The target is cysteine hydrolase.

Target sequence: MKRALIVVDVQNEYFDGGALPISYPPHSFERIKTAISEAQKAEILIVFVQHTSLQKDAGAFVRGSYLWEFHDELKKLKPGLYIEKNHASSFAGTDLNYRLRTLGVDTVAIIGYMTQNCCDATARDASQLGFNVEFLSDANGTLAFSNEAGEVSAQELHQAFLVAQAFGFSRVLTLNEWIPLLKKETSCH

Starting nanobody, numbered sequentially: EVQVVESGGGLVQPGGSLRLSCAASGFNLSSSLSFMGWYRQAPGNQHERVAIINSKGGSHYPDSVKGRFTISRDNAKNTGYLQMNSLKSEDTAVYYCATSEFIVDLETRPYWGQGTQVTVSS

The predicted pose of the binder on its target:
């Protein structure tokens, strides 16, 4: 088993002053930082994924803007791989699958934003591509949504997508359940 | 149809203040998926974004106006405001308001007003 941690879109747009301020679950960013730290200690491949709008007059995710940059605390880190994307899935229009296969990765852990959007799309693509998928429930997050289809709280939206992930795509687990898995079992002889 | 109308521009002396308003109509934009921004354009220049505010009241400003400009939003009235203090001649421009909504692949759709002139004359 060879694991990669996929850090999806942890960009300033999702924090204070950004266009999509994350509100649930509480402390999701602290959980993300802890997952990265534990992955570093276990020498797990870490992939930073950054979303960039292709729209010329984009109102969000504008290349080169402060709100497009990774969170300030993540900027100081050097990932093993960097992927820039323009679609919800981290695999769509990118070489992520090729990169992971070349490195012998068969398992991906998903953290970042948003639970029901880029994280969900990335997890579903990874499952269809044959990866084992670990979806870290407290290191993903979202906010309340209201559109022509209805209104949902951040908690309702997050929970619904966790349930859907667990049904057919991913092993859904908390950060604390995930950390012990990073140590290899003693091999049988 | 969504309409956005700016008001409150005018002539002011350096060091003075103005308060701009941005009224949106035609659709309730109090959704958590919307954000409002103020932009300005001086003759011969490109648009410069001077403030953004999200649905939770969080805001961001470029260094050129940080500390002098304050954006606010009254979701019940579908109206945004830009308080501009300590105005300088360099702030002379047409000011535009936009309210934006997210669409597919995290792209955005802005709804622009016609603009309001701010002139800071020395």
């Amino acid at each position: 088993m060879k694991r990669a941690l996929i850090v999806v879109d942890v960009q300033n747009e999702y924090f204070d002053g950004g266009a999509l301020p994350i509100s649930y679950p509480p402390h999701s960013f602290e959980r993300i930082k802890t997952a990265i730290s534990e992955a570093q200690k276990a020498e797990i491949l870490i992939v930073f994924v950054q979303h960039t709008s292709l729209q010329k007059d984009a109102g969000a995710f504008v290349r080169g803007s402060y709100l497009w940059e990774f969170h300030d605390e993540l900027k100081k880190l050097k990932p093993g791989l960097y992927i820039e994307k323009n679609h919800a899935s981290s695999f769509a229009g990118t070489d992520l699958n090729y990169r992971l296969r070349t490195l012998g990765v068969d398992t991906v852990a998903i953290i970042g934003y948003m639970t029901q959007n880029c994280c969900d799309a990335t997890a579903r693509d990874a499952s269809q591509l044959g990866f084992n998928v670990e979806f870290l429930s407290d290191a993903n997050g979202t906010l309340a949504f209201s559109n022509e289809a209805g209104e949902v709280s951040a908690q309702e939206l997050h929970q619904a997508f966790l349930v859907a992930q667990a049904f057919g795509f991913s092993r859904v687990l908390t950060l604390n359940e995930w950390i012990p898995l990073l140590k290899k079992e003693t091999s049988c002889h | 149809e969504v309409q956005v109308v700016e008001s409150g521009g005018g002539l002011v002396q350096p060091g003075g203040s103005l308060r701009l308003s941005c009224a949106a109509s035609g659709f309730n934009l109090s959704s958590s998926l919307s954000f409002m921004g103020w932009y300005r354009q001086a003759p011969g220049n490109q648009h410069e974004r001077v403030a953004i505010i999200n649905s939770k009241g969080g805001s961001h400003y470029p260094d050129s106006v940080k500390g002098r400009f304050t954006i606010s939003r009254d979701n019940a009235k579908n109206t945004g405001y830009l308080q501009m203090n300590s105005l300088k001649s360099e702030d002379t421009a047409v000011y535009y308001c936009a309210t934006s909504e997210f669409i597919v692949d995290l792209e955005t759709r802005p709804y622009w007003g016609q603009g309001t002139q701010v002139t800071v004359s020395s």

All structures and binding outcomes here are computed predictions, with no experimental measurements behind them.

The predicted affinity conferred by L106->K + E107->D falls far below that of the starting nanobody, which remains the working design. In the binder's CDR3, L106 originally rests against target H51 and F61, while E107 hydrogen-bonds to target S53 and the L54 backbone. The variant cannot be placed reliably on the target. A charged lysine plausibly suits this aromatic site poorly, although the shorter aspartate may also contribute.

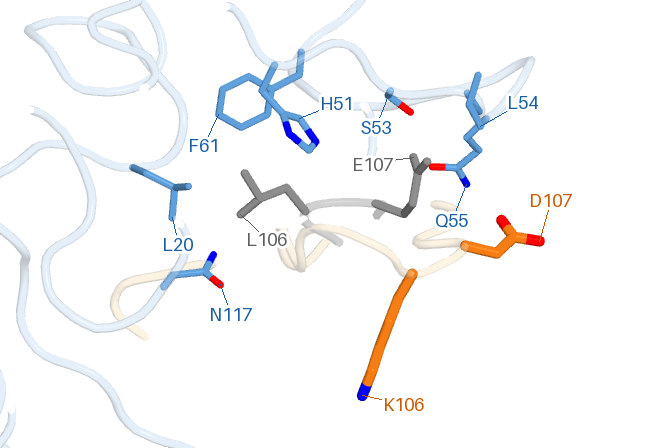
L106->K + E107->D is overlaid on the earlier pose near target H51, S53 and F61, with old side chains gray, new ones orange and target residues blue. Each close-up shows one of several predicted models, with close polar atoms joined by dashes; the text follows the consensus of the predictions, so the two can differ.

In the computational screen, H60->V + L106->Y is predicted to weaken binding. Binder position 60, in CDR2, trades its contact with target Y66 for one with G17. The tyrosine at 106 keeps target H51 and F61, reaches M114, N117 and C118, and hydrogen-bonds to Y14, while binder T108 loses its bond to the target G59 backbone. The broader contact brings no net benefit, and neither substitution can be blamed alone.

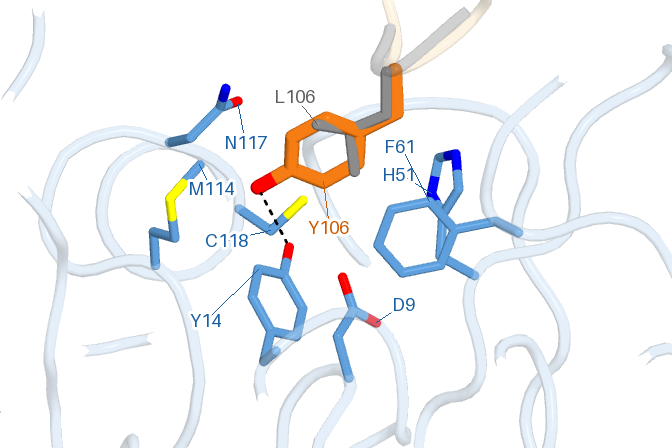
L106->Y is shown among target Y14, H51, F61, M114, N117 and C118.

With D105->H + E107->L, interaction with the target is expected to be strongly disfavoured. Binder D105 in CDR3 ordinarily hydrogen-bonds to target H87 and the A88 backbone, and through its own backbone to H51. No dependable binding mode emerges for the variant. Both substitutions remove a hydrogen-bonding carboxylate, and the bulkier histidine may not fit where aspartate does.

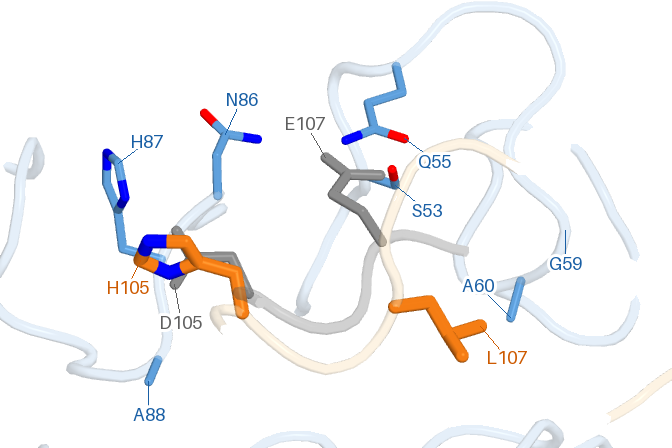
D105->H + E107->L is shown with target S53, Q55, H87 and A88.

The N54->Q mutant is computationally classified as affinity-reducing. This CDR2 residue keeps its hydrogen bond to the target G18 backbone and its contact with P21, but its packing moves from A19 to G18. Binder K56 also loses touch with target P21. The extra methylene probably disturbs a close fit against this target loop.

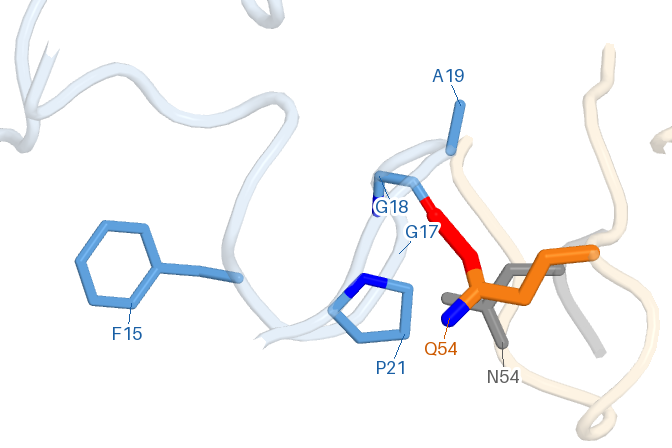
N54->Q is shown beside target G18, A19 and P21.

Modelling S59->L + T108->W suggests poorer binding. Binder position 59 in CDR2 only grazes target G17 with either side chain. In CDR3, tryptophan gives up the hydrogen bonds that T108 makes to target Q55 and G59, lying instead against A19, L20, A60 and F61. Binder F102 already uses that patch, so crowding is possible. Binder N54 and K56 also lose target P21, and binder S32 loses its bond to the target A144 backbone.

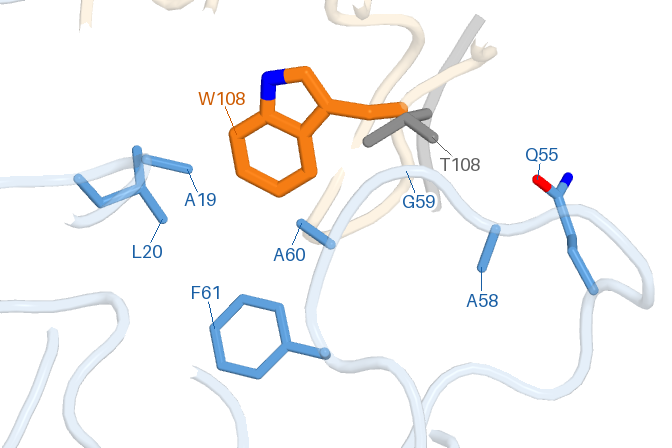
T108->W is shown with target A19, L20, Q55, G59, A60 and F61.

The predicted affinity conferred by T108->V exceeds that of the working design. Valine keeps the backbone hydrogen bond to target Q55 and the packing against G59, while giving up threonine's side-chain bonds. Binder Y39, P110 and W112 now meet target A58, although binder F35 loses target G59. Replacing a hydroxyl with a methyl preserves the branched shape and may let the surrounding residues settle against this loop. This variant becomes the working design.

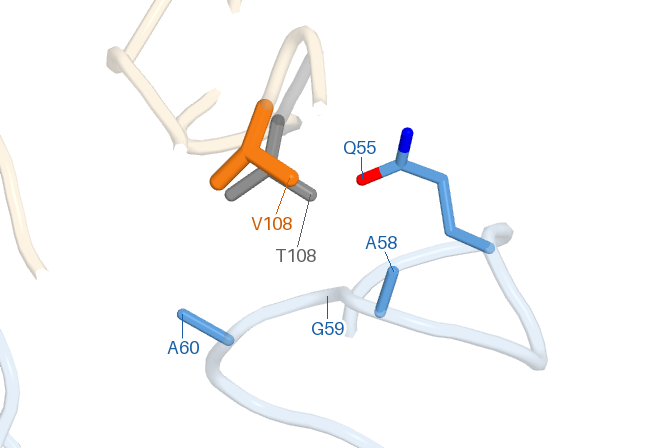
T108->V is shown beside target Q55, A58, G59 and A60.

The screen predicts that E101->K + E107->R greatly weakens binding. In CDR3, E101 has no stable target partner and its replacement only brushes target S146, while position 107 goes from packing against target Q55 to skimming it. The binder shifts, gaining a salt bridge from its R49 to target E13 but losing contacts with target A58, L67 and A19. Reversing two charges in one loop may alter its conformation or electrostatic fit.

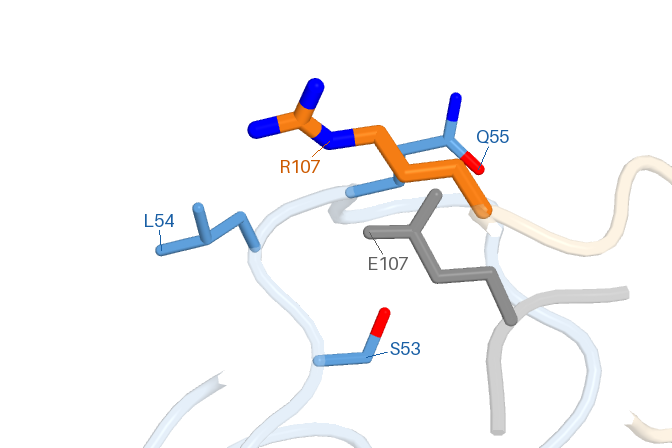
E107->R is shown with target S53, L54 and Q55.

Under the S100->Q variant, interaction is expected to be disfavoured. Serine at this CDR3 position has only marginal contact with target A58, whereas glutamine hydrogen-bonds to the target G59 backbone, and binder F35 regains its contact with G59. These gains do not explain the result.

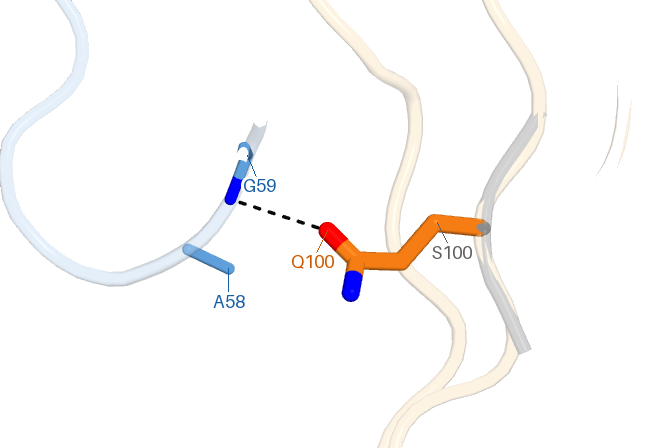
S100->Q is shown next to target A58 and G59.

The S59->V + L106->V mutant is predicted to be strongly affinity-reducing. Binder position 59 stays at the fringe of target G17. V106 retains target H51 and F61 and adds A88 and C118, but neighbouring binder D105 loses its backbone bond to H51 and its packing against H87. Binder N54 also loses target A19. A shorter, β-branched residue at 106 may pull CDR3 out of position, though its effect is not isolated.

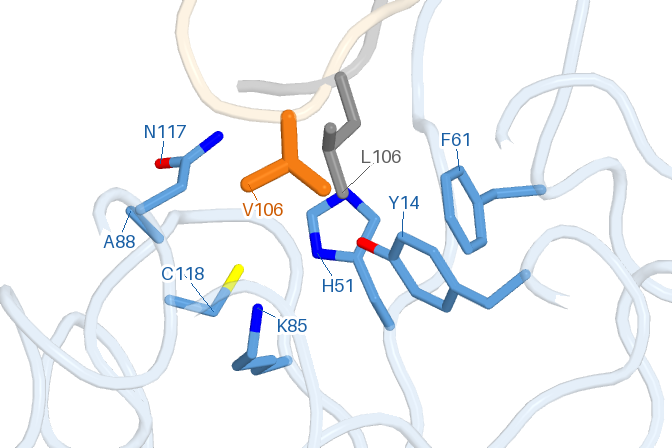
L106->V is shown among target H51, F61, A88 and C118.

Modelling K56->V + S59->T suggests essentially unchanged binding. In CDR2, valine lies against target P21 as lysine does, which implies that this contact needs hydrocarbon surface more than charge. Position 59 still makes little contact with target G17. New hydrogen bonds from binder S32 and S100 to the backbones of target S146 and A58 bring no clear advantage, and the substitutions are not kept.

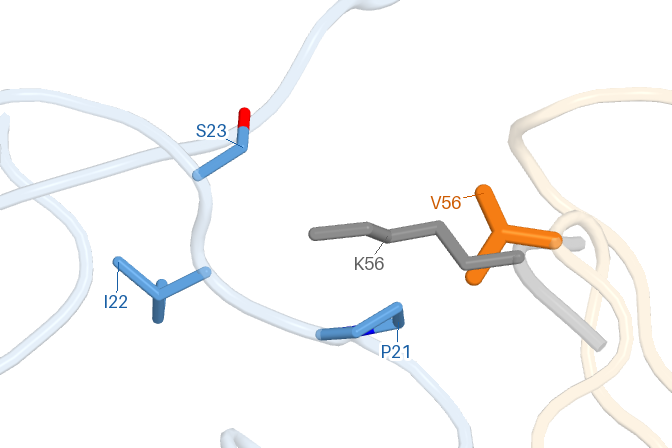
K56->V is shown beside target P21, I22 and S23.

The computed affinity conferred by S31->N roughly equals that of the working design. Both small polar side chains at this CDR1 position only brush target S146, consistent with a tolerant site at the edge of the interface. The working design is unchanged.

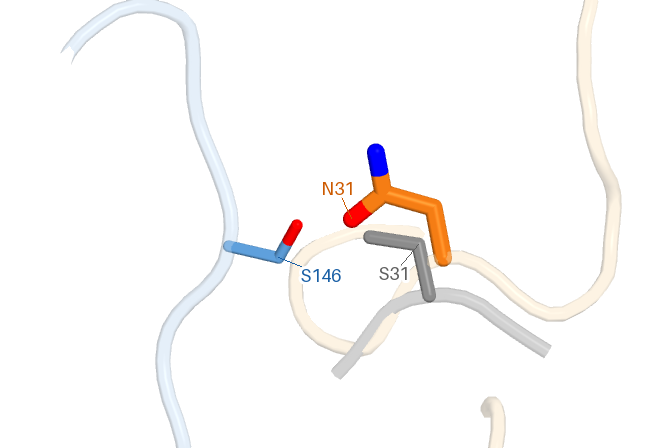
S31->N is shown near target S146.

In the screen, H60->Q + F102->S is predicted to weaken binding sharply. In the working design, binder H60 lies against target G17, Y66 and L67, and binder F102 in CDR3 covers target A19, L20 and A60. The variant yields no trustworthy pose. Exchanging two rings for polar side chains probably strips away important packing, but their separate contributions are unresolved.

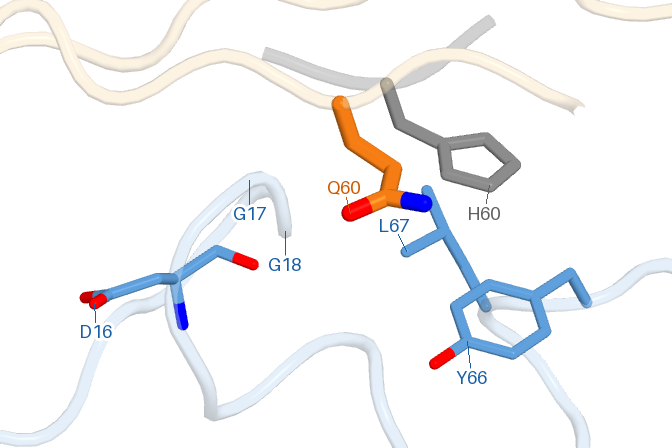
H60->Q is shown with target G17, Y66 and L67.

With E107->R alone, interaction is expected to be largely unaffected, and the working design stays as it is. Glutamate packs against target Q55, whereas arginine only skims S53 and Q55, so an acid appears unnecessary here. The earlier loss with E101->K + E107->R therefore points to E101->K, either alone or through the combined charge change.

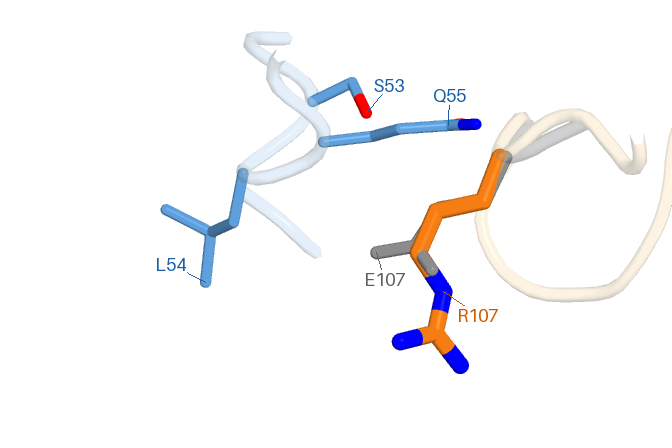
E107->R is shown alongside target S53, L54 and Q55.

The N54->L mutant is computationally classified as strongly affinity-reducing. Asparagine hydrogen-bonds to the target G18 backbone and fits against G18, A19 and P21, whereas the leucine variant cannot be positioned with confidence. Leucine is similar in size but has no amide. Together with the glutamine result, this suggests that the site needs both a polar group and the short reach of asparagine.

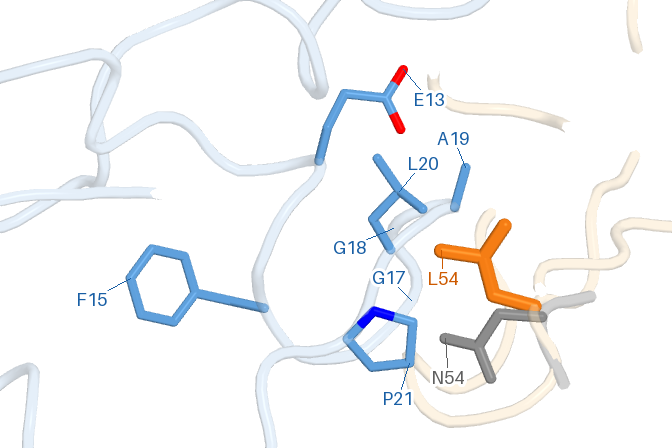
N54->L is overlaid on the earlier pose beside target G18, A19 and P21.

Modelling S31->N + E107->R suggests better binding. Where serine only grazes target S146, binder N31 now hydrogen-bonds to its backbone, and binder R107 packs against target Q55 as the glutamate does. Neither substitution helps detectably alone, so the gain belongs to the pair, perhaps through small effects that add up or a subtle adjustment of fit. Both join T108->V in the working design.

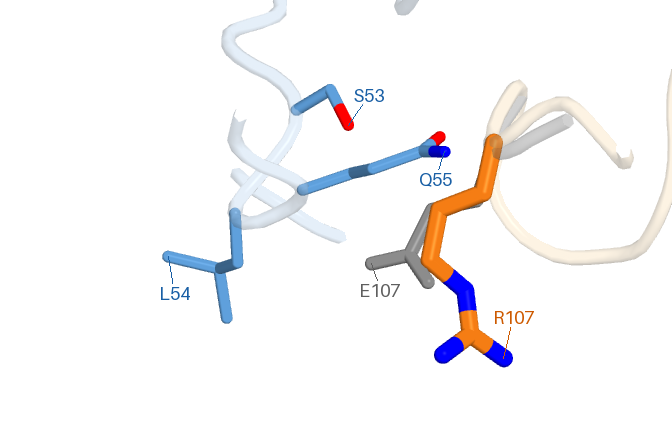
E107->R is shown near target S53, L54 and Q55.

The predicted affinity conferred by S59->H + V108->Q trails far behind that of the working design. Binder S59 has had little contact with the target, while V108 packs against target G59 and makes a backbone bond to Q55. The variant has no reliable pose to compare. A long, polar glutamine may disrupt the compact fit at 108, although histidine at 59 could also be responsible. Neither is kept.

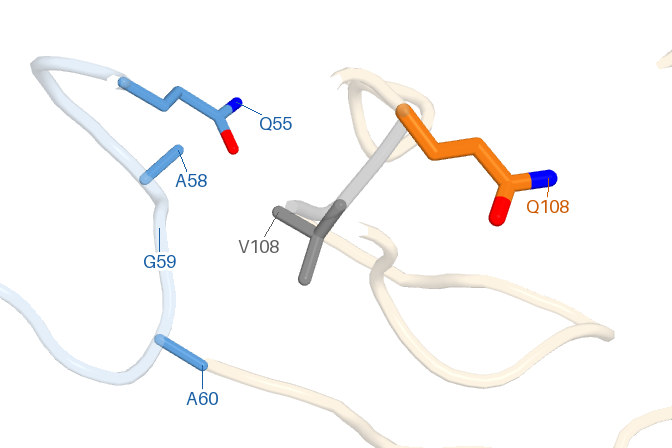
V108->Q is overlaid on the earlier pose beside target Q55, A58, G59 and A60.

The best design overall carries S31->N + E107->R + T108->V. Its interface is modelled with confidence, and it is predicted to bind far better than the starting nanobody.

Final sequence: EVQVVESGGGLVQPGGSLRLSCAASGFNLSNSLSFMGWYRQAPGNQHERVAIINSKGGSHYPDSVKGRFTISRDNAKNTGYLQMNSLKSEDTAVYYCATSEFIVDLRVRPYWGQGTQVTVSS

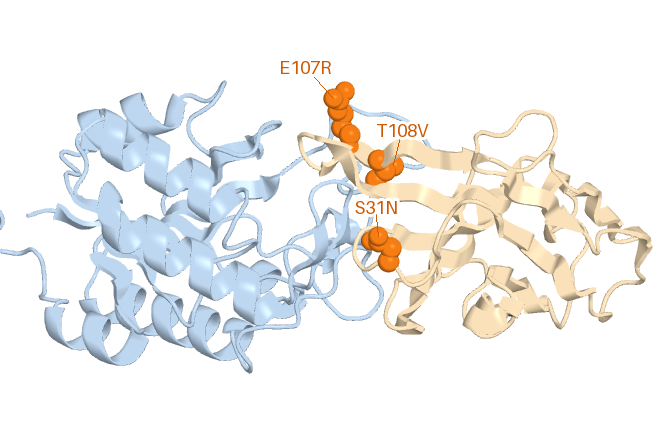
The final complex is shown with the target in pale blue, the binder in pale orange and the side chains from S31->N + E107->R + T108->V as orange spheres.

Against this target, the predictions favour closely sized side chains and hydrogen bonds to exposed backbone. In the binder's CDR3, they favour an aromatic F102 over target A19, L20 and A60, a short acidic D105 at target H51 and H87, and a hydrophobic L106 against target H51 and F61, although this evidence comes from paired substitutions. Position 108 does best with a compact, nonpolar valine against target G59, with binder Y39, P110 and W112 gathered around target A58.

In CDR2, the preferred residues are the short amide of N54 at the target G18 backbone and, less certainly, the ring of H60 against target Y66 and L67. Position 56 appears to tolerate either lysine or valine at target P21. In CDR1, N31, S32 and L33 engage target S146, A144 and F145 respectively, with the benefit of N31 appearing only alongside R107.

The predictions argue against lengthening binder N54 or making it nonpolar, placing glutamine at 100, and reversing the charge at 101 alongside R107. Designs with lysine, tyrosine or valine at 106, or tryptophan or glutamine at 108, also fare worse. Additional contacts are not in themselves a sign of better predicted binding, especially when established ones are lost.